Client: The target is a WXG100 family type VII secretion target from Pseudobutyrivibrio: MAKAGMETDIVSDKLRDLVTKAGNLDDISTGVNNLAAPLSEAWGGADAAAAVDYINALSTKMASMSEEIMKIHGWAETTMNNYIDEANKGANAYE

The starting nanobody, numbered sequentially, is: EVQLVESGGGVVQPGGSLRLSCVASRIDLNSFMVAWYRQTPGNQRDWLATIRNERFLAYADSVKGRFTVSRDNAKNTVYLQMNSLRPEDTALYYCRDLMRNYWGQGTLVTVSS

Predicted complex (target, then binder):
């Protein structure tokens, strides 16, 4: 009987969904970053440089959010694994 | 029957460097998230780093600044460059495809005098 395996499967599925969301955010960040060159060409002058700077700053913030999501994922995975390991040690102790 | 195969492990002195490789068969790693883990006896696998592309990189605090993850899409390979190695980095190192949940067999790294 895999009672712990059932709960582990649900948590693992949600952690994979979190990885998917981080990837989606990365795709959006890339899309934002890709606006800089066309905008610079279409706008011209000193105002174009400022606009490009804002776009680059936004893209950088979004990339840093993706990194934080992956760190949270790593923490959650370690926490789940520690729970499983402690449960297994308790079971083995009574044999 | 997907396989991820790690290689490049070995014995190095403290302060030394190693580059690990993770090569995939039967799946394309391009545009997928690949992560590195390590495991010491009696413990769970610890997450170290993740790469999706050159702009999507994440590192555990314990290895940030010393380890660098990269990839070569033409070779379907992900790398872990490990610098300034310490005895506590001694472990079995695994690569993992996070989305499809495939693991490699591991490659042993030993850091000792």
């Amino acid at each position: 009987m895999a009672k712990a395996g059932m709960e582990t499967d649900i948590v693992s599925d949600k952690l994979r969904d979190l990885v998917t969301k981080a990837g989606n955010l990365d795709d959006i960040s890339t899309g934002v970053n890709n606006l800089a060159a066309p905008l610079s060409e279409a706008w011209g002058g000193a105002d174009a440089a400022a606009a490009v700077d804002y776009i680059n700053a936004l893209s950088t913030k979004m990339a840093s959010m993706s990194e934080e999501i992956m760190k949270i994922h790593g923490w959650a995975e370690t926490t789940m694994n520690n729970y499983i390991d402690e449960a297994n040690k308790g079971a083995n102790a009574y044999e | 029957e997907v396989q991820l195969v790690e290689s490049g492990g070995g014995v190095v002195q403290p302060g030394g460097s190693l580059r690990l490789s993770c090569v995939a068969s039967r799946i394309d790693l391009n545009s997928f998230m690949v992560a590195w883990y390590r495991q010491t006896p009696g413990n769970q696998r610890d997450w170290l780093a993740t790469i999706r592309n050159e702009r999507f990189l994440a590192y555990a605090d314990s290895v940030k600044g010393r380890f660098t993850v990269s990839r070569d899409n033409a070779k379907n390979t992900v790398y872990l460059q490990m610098n300034s190695l310490r005895p506590e980095d001694t472990a079995l190192y695994y690569c993992r495809d996070l989305m499809r949940n495939y693991w490699g067999q591991g490659t042993l790294v030993t850091v000792s005098s």

Consultant: Every structure and binding effect here is computed rather than measured.

Client: Nanobody Phe56 rests on target Ala22, Asp26, Ser66 and Met70, Ala58 on Glu67 and Met70, and Asn101 grazes Arg16. Do Phe56 to Glu, Ala58 to Pro and Asn101 to Ser strengthen binding?

Consultant: No, predicted binding is much weaker, with no reliable pose. Glutamate may be repelled by target Asp26, and proline may distort the backbone. The starting design remains the incumbent, our best so far.

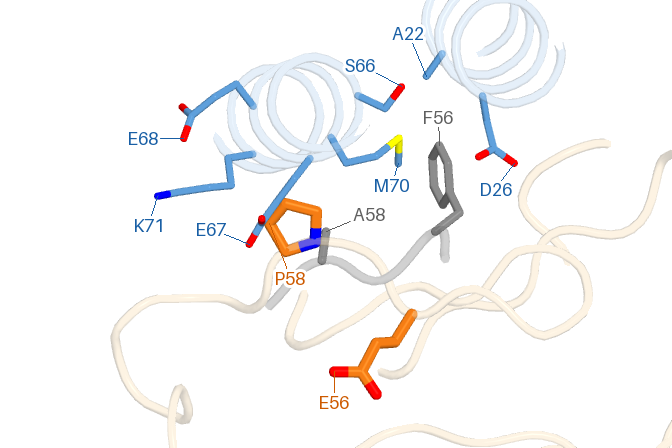
Phe56 to Glu and Ala58 to Pro, overlaid on the earlier pose near Asp26, Glu67 and Met70 (old side chains gray, new orange, target blue). In every panel, a dashed line is a polar contact in that particular model; some don't hold up in repeat predictions, and the text doesn't count them.

Client: Arg55 hydrogen-bonds to target Ser29, Thr30 and Ser59. What is expected from Arg55 to Gln?

Consultant: Binding is predicted to diminish, and the pose is uncertain. Shorter, neutral glutamine may not reach those hydroxyls.

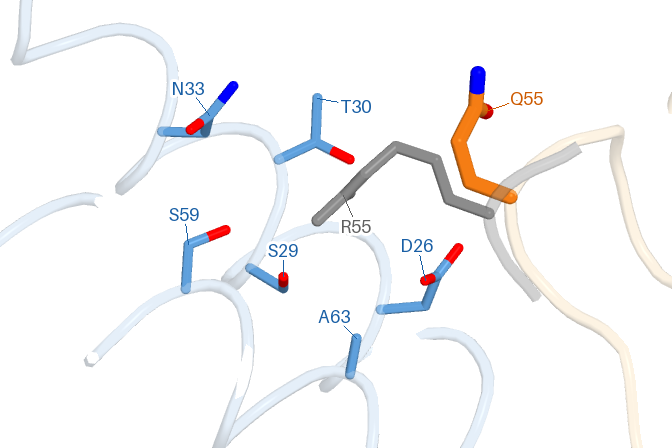
Arg55 to Gln near target Ser29, Thr30 and Ser59.

Client: Arg52 forms salt bridges with target Asp26 and Asp27 and hydrogen-bonds to Gly23's backbone; Leu98 touches Val19. Do Arg52 to Val and Leu98 to Val damage the interface?

Consultant: Yes, modelled binding suffers badly, and no dependable pose emerges. Valine cannot make salt bridges, though either substitution could contribute.

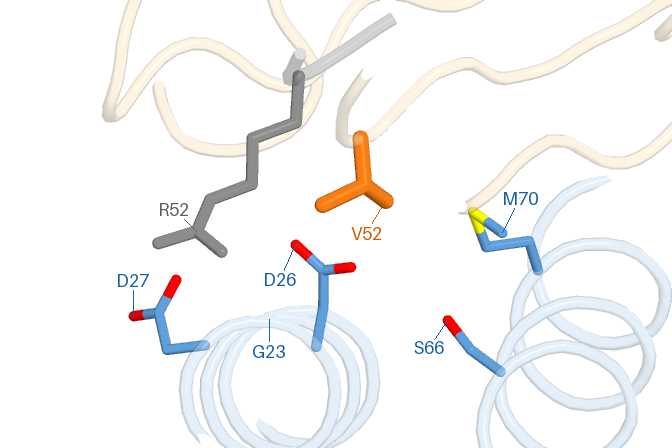
Arg52 to Val near target Gly23, Asp26 and Asp27.

Client: Thr50 touches target Met70, and Arg96 pairs with Glu77. How does a variant with Thr50 to Asn and Arg96 to Lys rank?

Consultant: The incumbent is predicted to bind more strongly, and the variant's placement is unclear. Lysine keeps the charge but perhaps not the geometry, while asparagine may suit methionine poorly.

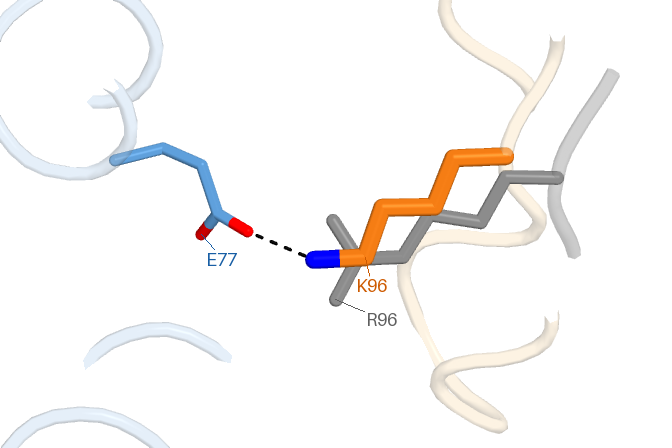
Arg96 to Lys near target Glu77.

Client: Tyr59 skims target Glu67 and Lys71. Do Tyr59 to Phe and Arg55 to Ser, at that hydrogen-bonding arginine, tighten binding?

Consultant: No, the modelled hold is looser and the pose unsettled. Like glutamine, serine may lack arginine's reach and charge.

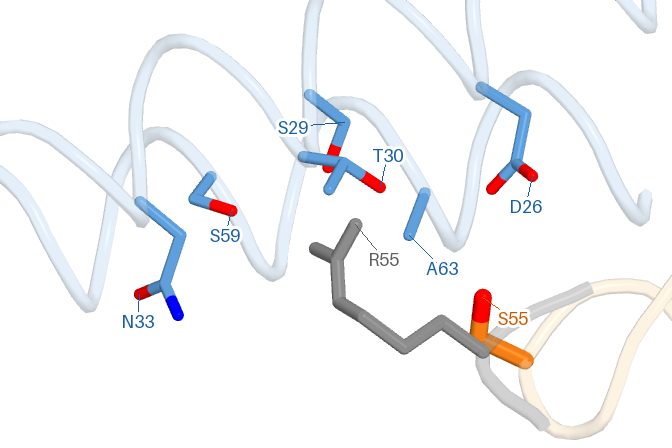
Arg55 to Ser near target Ser29, Thr30 and Ser59.

Client: Leu57 brushes target Glu67, beside Ala58 and Tyr59. What should Leu57 to Asn, Ala58 to Lys and Tyr59 to Asp do?

Consultant: They are expected to diminish binding greatly; there is no trustworthy pose. Lysine might crowd target Met70, or aspartate repel Glu67.

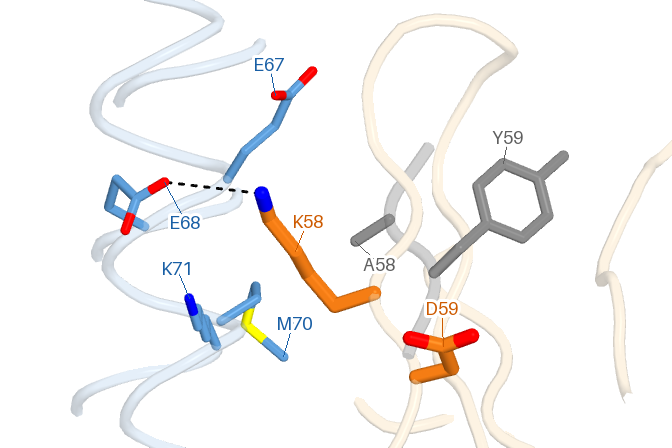
Ala58 to Lys and Tyr59 to Asp near target Glu67, Met70 and Lys71.

Client: Met33 contacts target Val19 and Ala22, Asn53 hydrogen-bonds to Asp26, and Asn101 grazes Arg16. Are Met33 to Phe, Asn53 to Arg and Asn101 to Asp harmful?

Consultant: No, they are predicted to benefit binding, making this the incumbent. Phe33 additionally covers target Gly23, Arg53 forms a salt bridge with Asp27, and Asp101 makes no lasting contact. Nanobody Gln44 stops packing against Asp85, and Arg55 loses its bond to Thr30. A ring plausibly suits the flat patch of small residues, and arginine the acids, but credit cannot be divided.

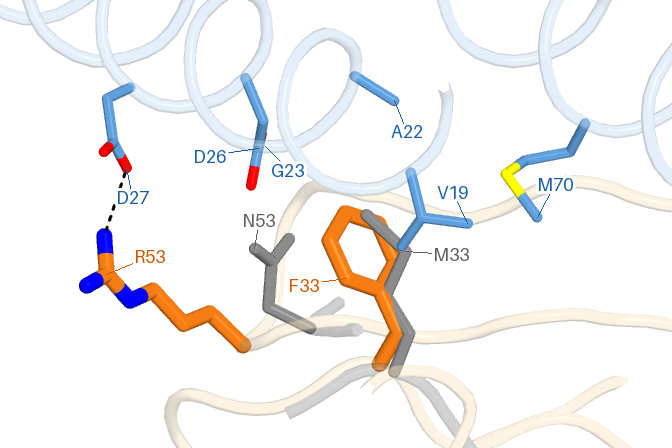
Met33 to Phe and Asn53 to Arg near target Val19, Gly23 and Asp27.

Client: Arg52 still engages target Asp26 and Asp27, while Tyr59 now has a backbone hydrogen bond to Glu67. Where do Arg52 to Tyr and Tyr59 to Leu rank?

Consultant: The incumbent appears far stronger in the predictions, and the variant finds no convincing pose. Losing arginine's charge is my suspect.

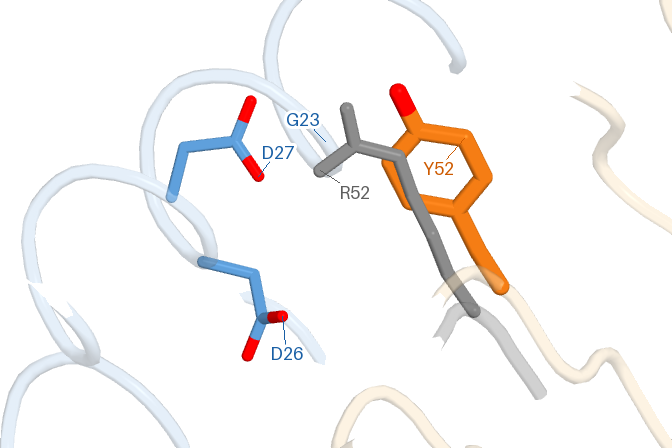
Arg52 to Tyr near target Gly23, Asp26 and Asp27.

Client: Leu57 and Ala58 still adjoin target Glu67, and Leu98 meets Val19. Is binding firmer with Leu57 to Asn, Ala58 to Arg and Leu98 to Asp?

Consultant: No, it is predicted to be far weaker, with the pose unresolved. Arginine may be too bulky here, and aspartate is a poor partner for valine.

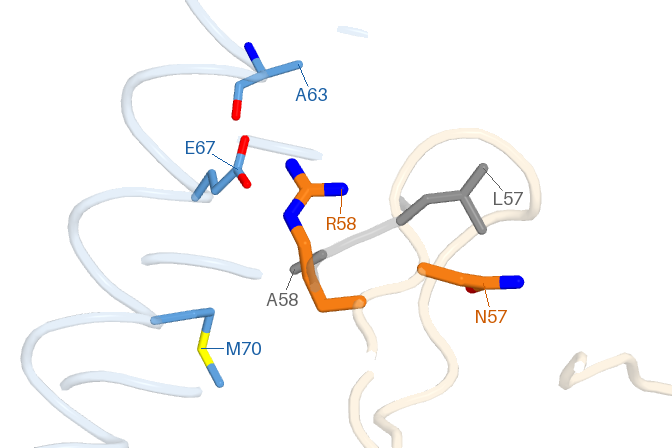
Ala58 to Arg and Leu57 to Asn near target Glu67 and Met70.

Client: Phe32 has no stable target contact; Ala58 sits against Glu67 and Met70. What do you expect from Phe32 to Arg and Ala58 to Val?

Consultant: Binding is predicted to improve, and both carry forward. Val58 contacts target Glu67 and Lys71, while Arg32 stays unengaged. Nanobody Gln44 gains packing against Ile84 and Asp85, and Trp47 loses it against Met70 and Lys71. Valine may fill its space better, though Arg32 could help indirectly.

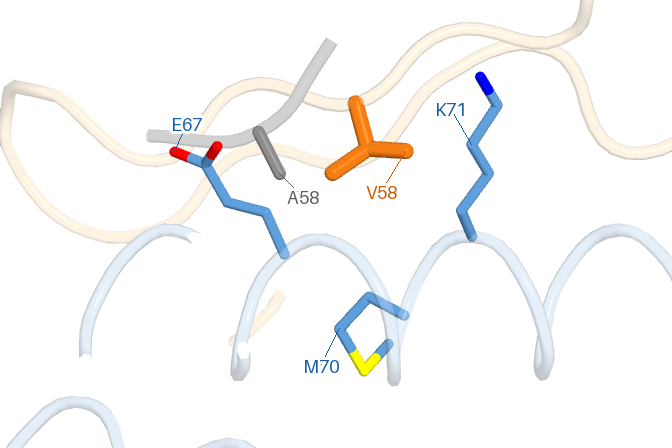
Ala58 to Val near target Glu67, Met70 and Lys71.

Client: Phe33 now covers target Val19, Ala22, Gly23 and Met70, Arg53 pairs with Asp27, and Val58 meets Glu67 and Lys71. Do Phe33 to Val, Arg53 to Lys and Val58 to Lys hurt?

Consultant: Yes, computed binding suffers greatly, with no credible pose. Valine may leave a gap at 33, and Lys58 may repel target Lys71.

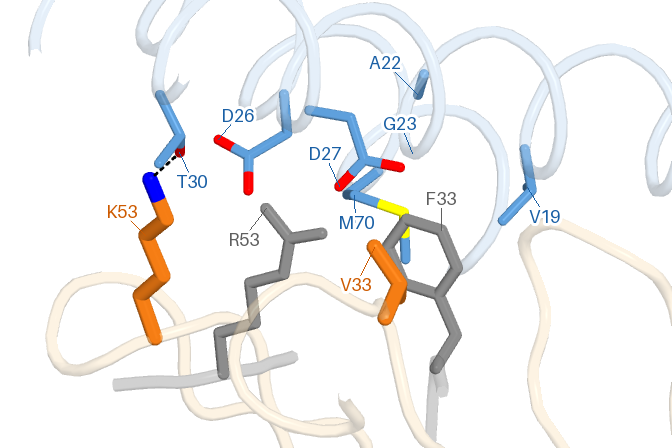
Phe33 to Val and Arg53 to Lys near target Val19, Ala22 and Asp27.

Client: How does Arg52 to Tyr alone compare, at the residue engaging target Gly23, Asp26 and Asp27?

Consultant: The incumbent is predicted to bind far more strongly. Tyr52 leans on target Asp26, as Arg55 now does, but the salt bridges and the hydrogen bond to Gly23 disappear. Packing apparently cannot replace them.

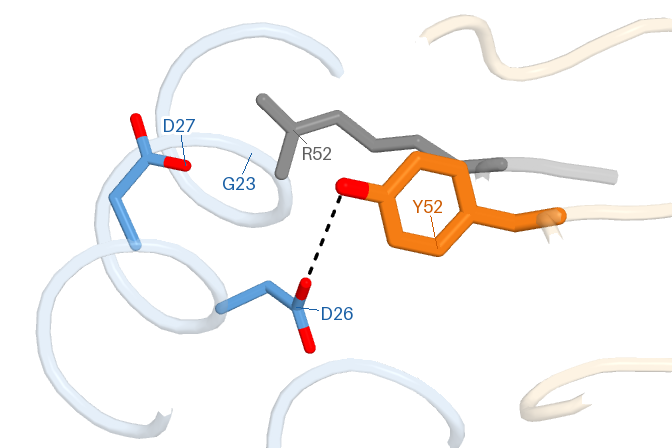
Arg52 to Tyr beside target Gly23, Asp26 and Asp27.

Client: Arg96 pairs with target Glu77, and Leu98 contacts Val19. Do Arg96 to Lys and Leu98 to Phe give a firmer hold?

Consultant: No, the computed hold is much weaker and the pose doubtful. Lysine may again pair poorly, or the ring may not fit.

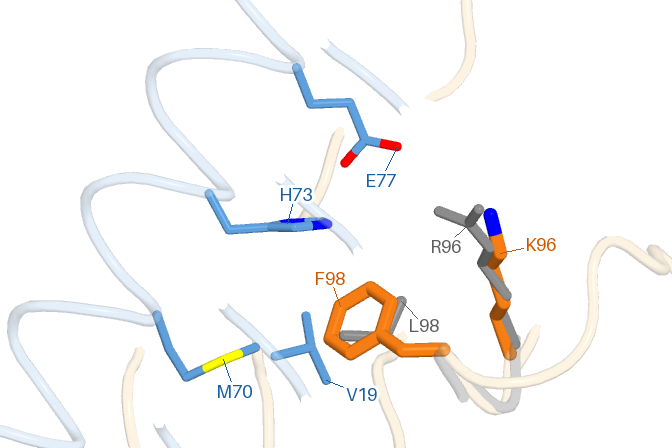
Leu98 to Phe and Arg96 to Lys near target Val19, His73 and Glu77.

Client: Leu57 only brushes target Glu67. What is the outlook for Leu57 to Lys?

Consultant: Modelled binding improves, so this variant becomes the incumbent. Lys57 also just skims Glu67. Elsewhere, Trp47 gains a backbone hydrogen bond to target Thr78, Arg52 settles against Asp26, and Arg53 loses its salt bridge with Asp27. Longer-range attraction to acids may help, but Lys57's contacts don't explain the gain.

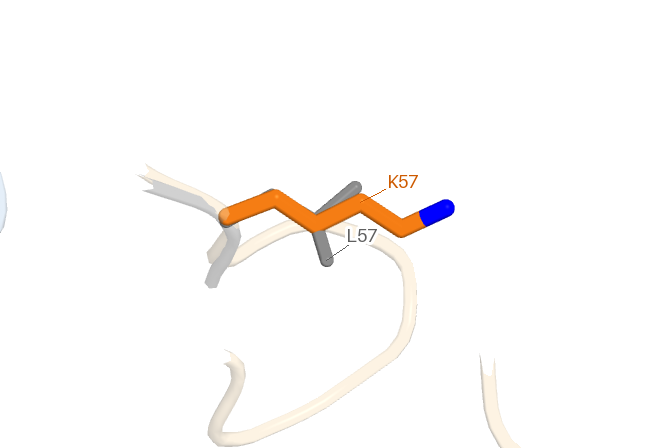
Leu57 to Lys, with no target residue close enough to draw.

Client: Phe33 covers the target's Val19 patch, Val58 meets Glu67, Met70 and Lys71, and Arg96 pairs with Glu77 near like-charged Arg16. Are Phe33 to Val, Val58 to Gly and Arg96 to Ile damaging?

Consultant: Yes, binding is expected to suffer severely, and the pose is indeterminate. Reduced packing and a forfeited salt bridge probably outweigh any relief from repulsion.

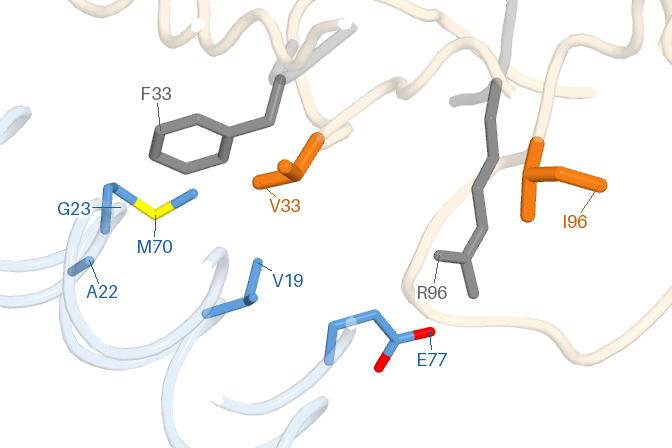
Phe33 to Val and Arg96 to Ile near target Val19, Met70 and Glu77.

Client: Met99 touches target Val19 and Thr20; Asp28, Ser31 and Arg100 make no persistent contact. How do Asp28 to Ser, Ser31 to Gly, Met99 to Asp and Arg100 to Gly rank together?

Consultant: The variant is predicted to be stronger and takes over as incumbent. Asp99 only grazes target Val19, and the others remain unengaged, so contacts don't account for this. Altered loop shape is one possibility.

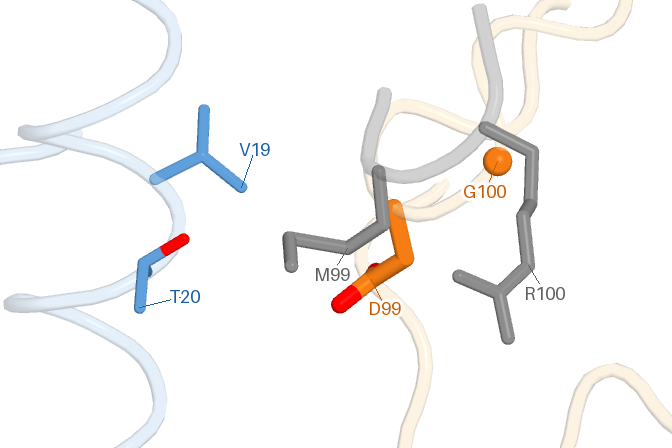
Met99 to Asp and Arg100 to Gly near target Val19 and Thr20.

Client: Which design is best overall?

Consultant: That last variant, predicted with a confident interface to bind far better than the start: EVQLVESGGGVVQPGGSLRLSCVASRISLNGRFVAWYRQTPGNQRDWLATIRRERFKVYADSVKGRFTVSRDNAKNTVYLQMNSLRPEDTALYYCRDLDGDYWGQGTLVTVSS

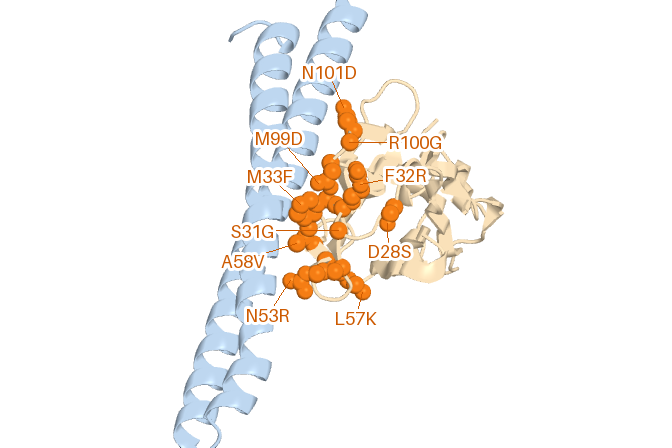
The final complex, with the target pale blue, the nanobody pale orange and side chains differing from the start as orange spheres.

Client: What does this target want from a binder?

Consultant: The predictions favor positive charge facing its helical surface's acids: Arg52 against Asp26 and Asp27, Arg53 now against Asp26, and Arg96 against Glu77. Arg52 has the clearest support, since replacing it alone is very costly.

They also favor hydrophobic cover: Phe33 over target Val19, Ala22, Gly23 and Met70, Phe56 and compact Val58 around Glu67 and Met70, and Leu98 against Val19 and His73. The nanobody's framework contributes too, with Tyr37 at target Glu77, Trp47 at Gly74 and Thr78, Asp61 at Lys71, and Gln44 at Asn81, Ile84 and Asp85. At 57, lysine is preferred to leucine.

The predictions discourage replacing Arg52, or Arg55 despite its fading contacts. On weaker evidence from combined substitutions, they also disfavor shrinking Phe33, making 56 acidic, replacing Arg96 or Leu98, and putting proline, glycine or long basic side chains at 58.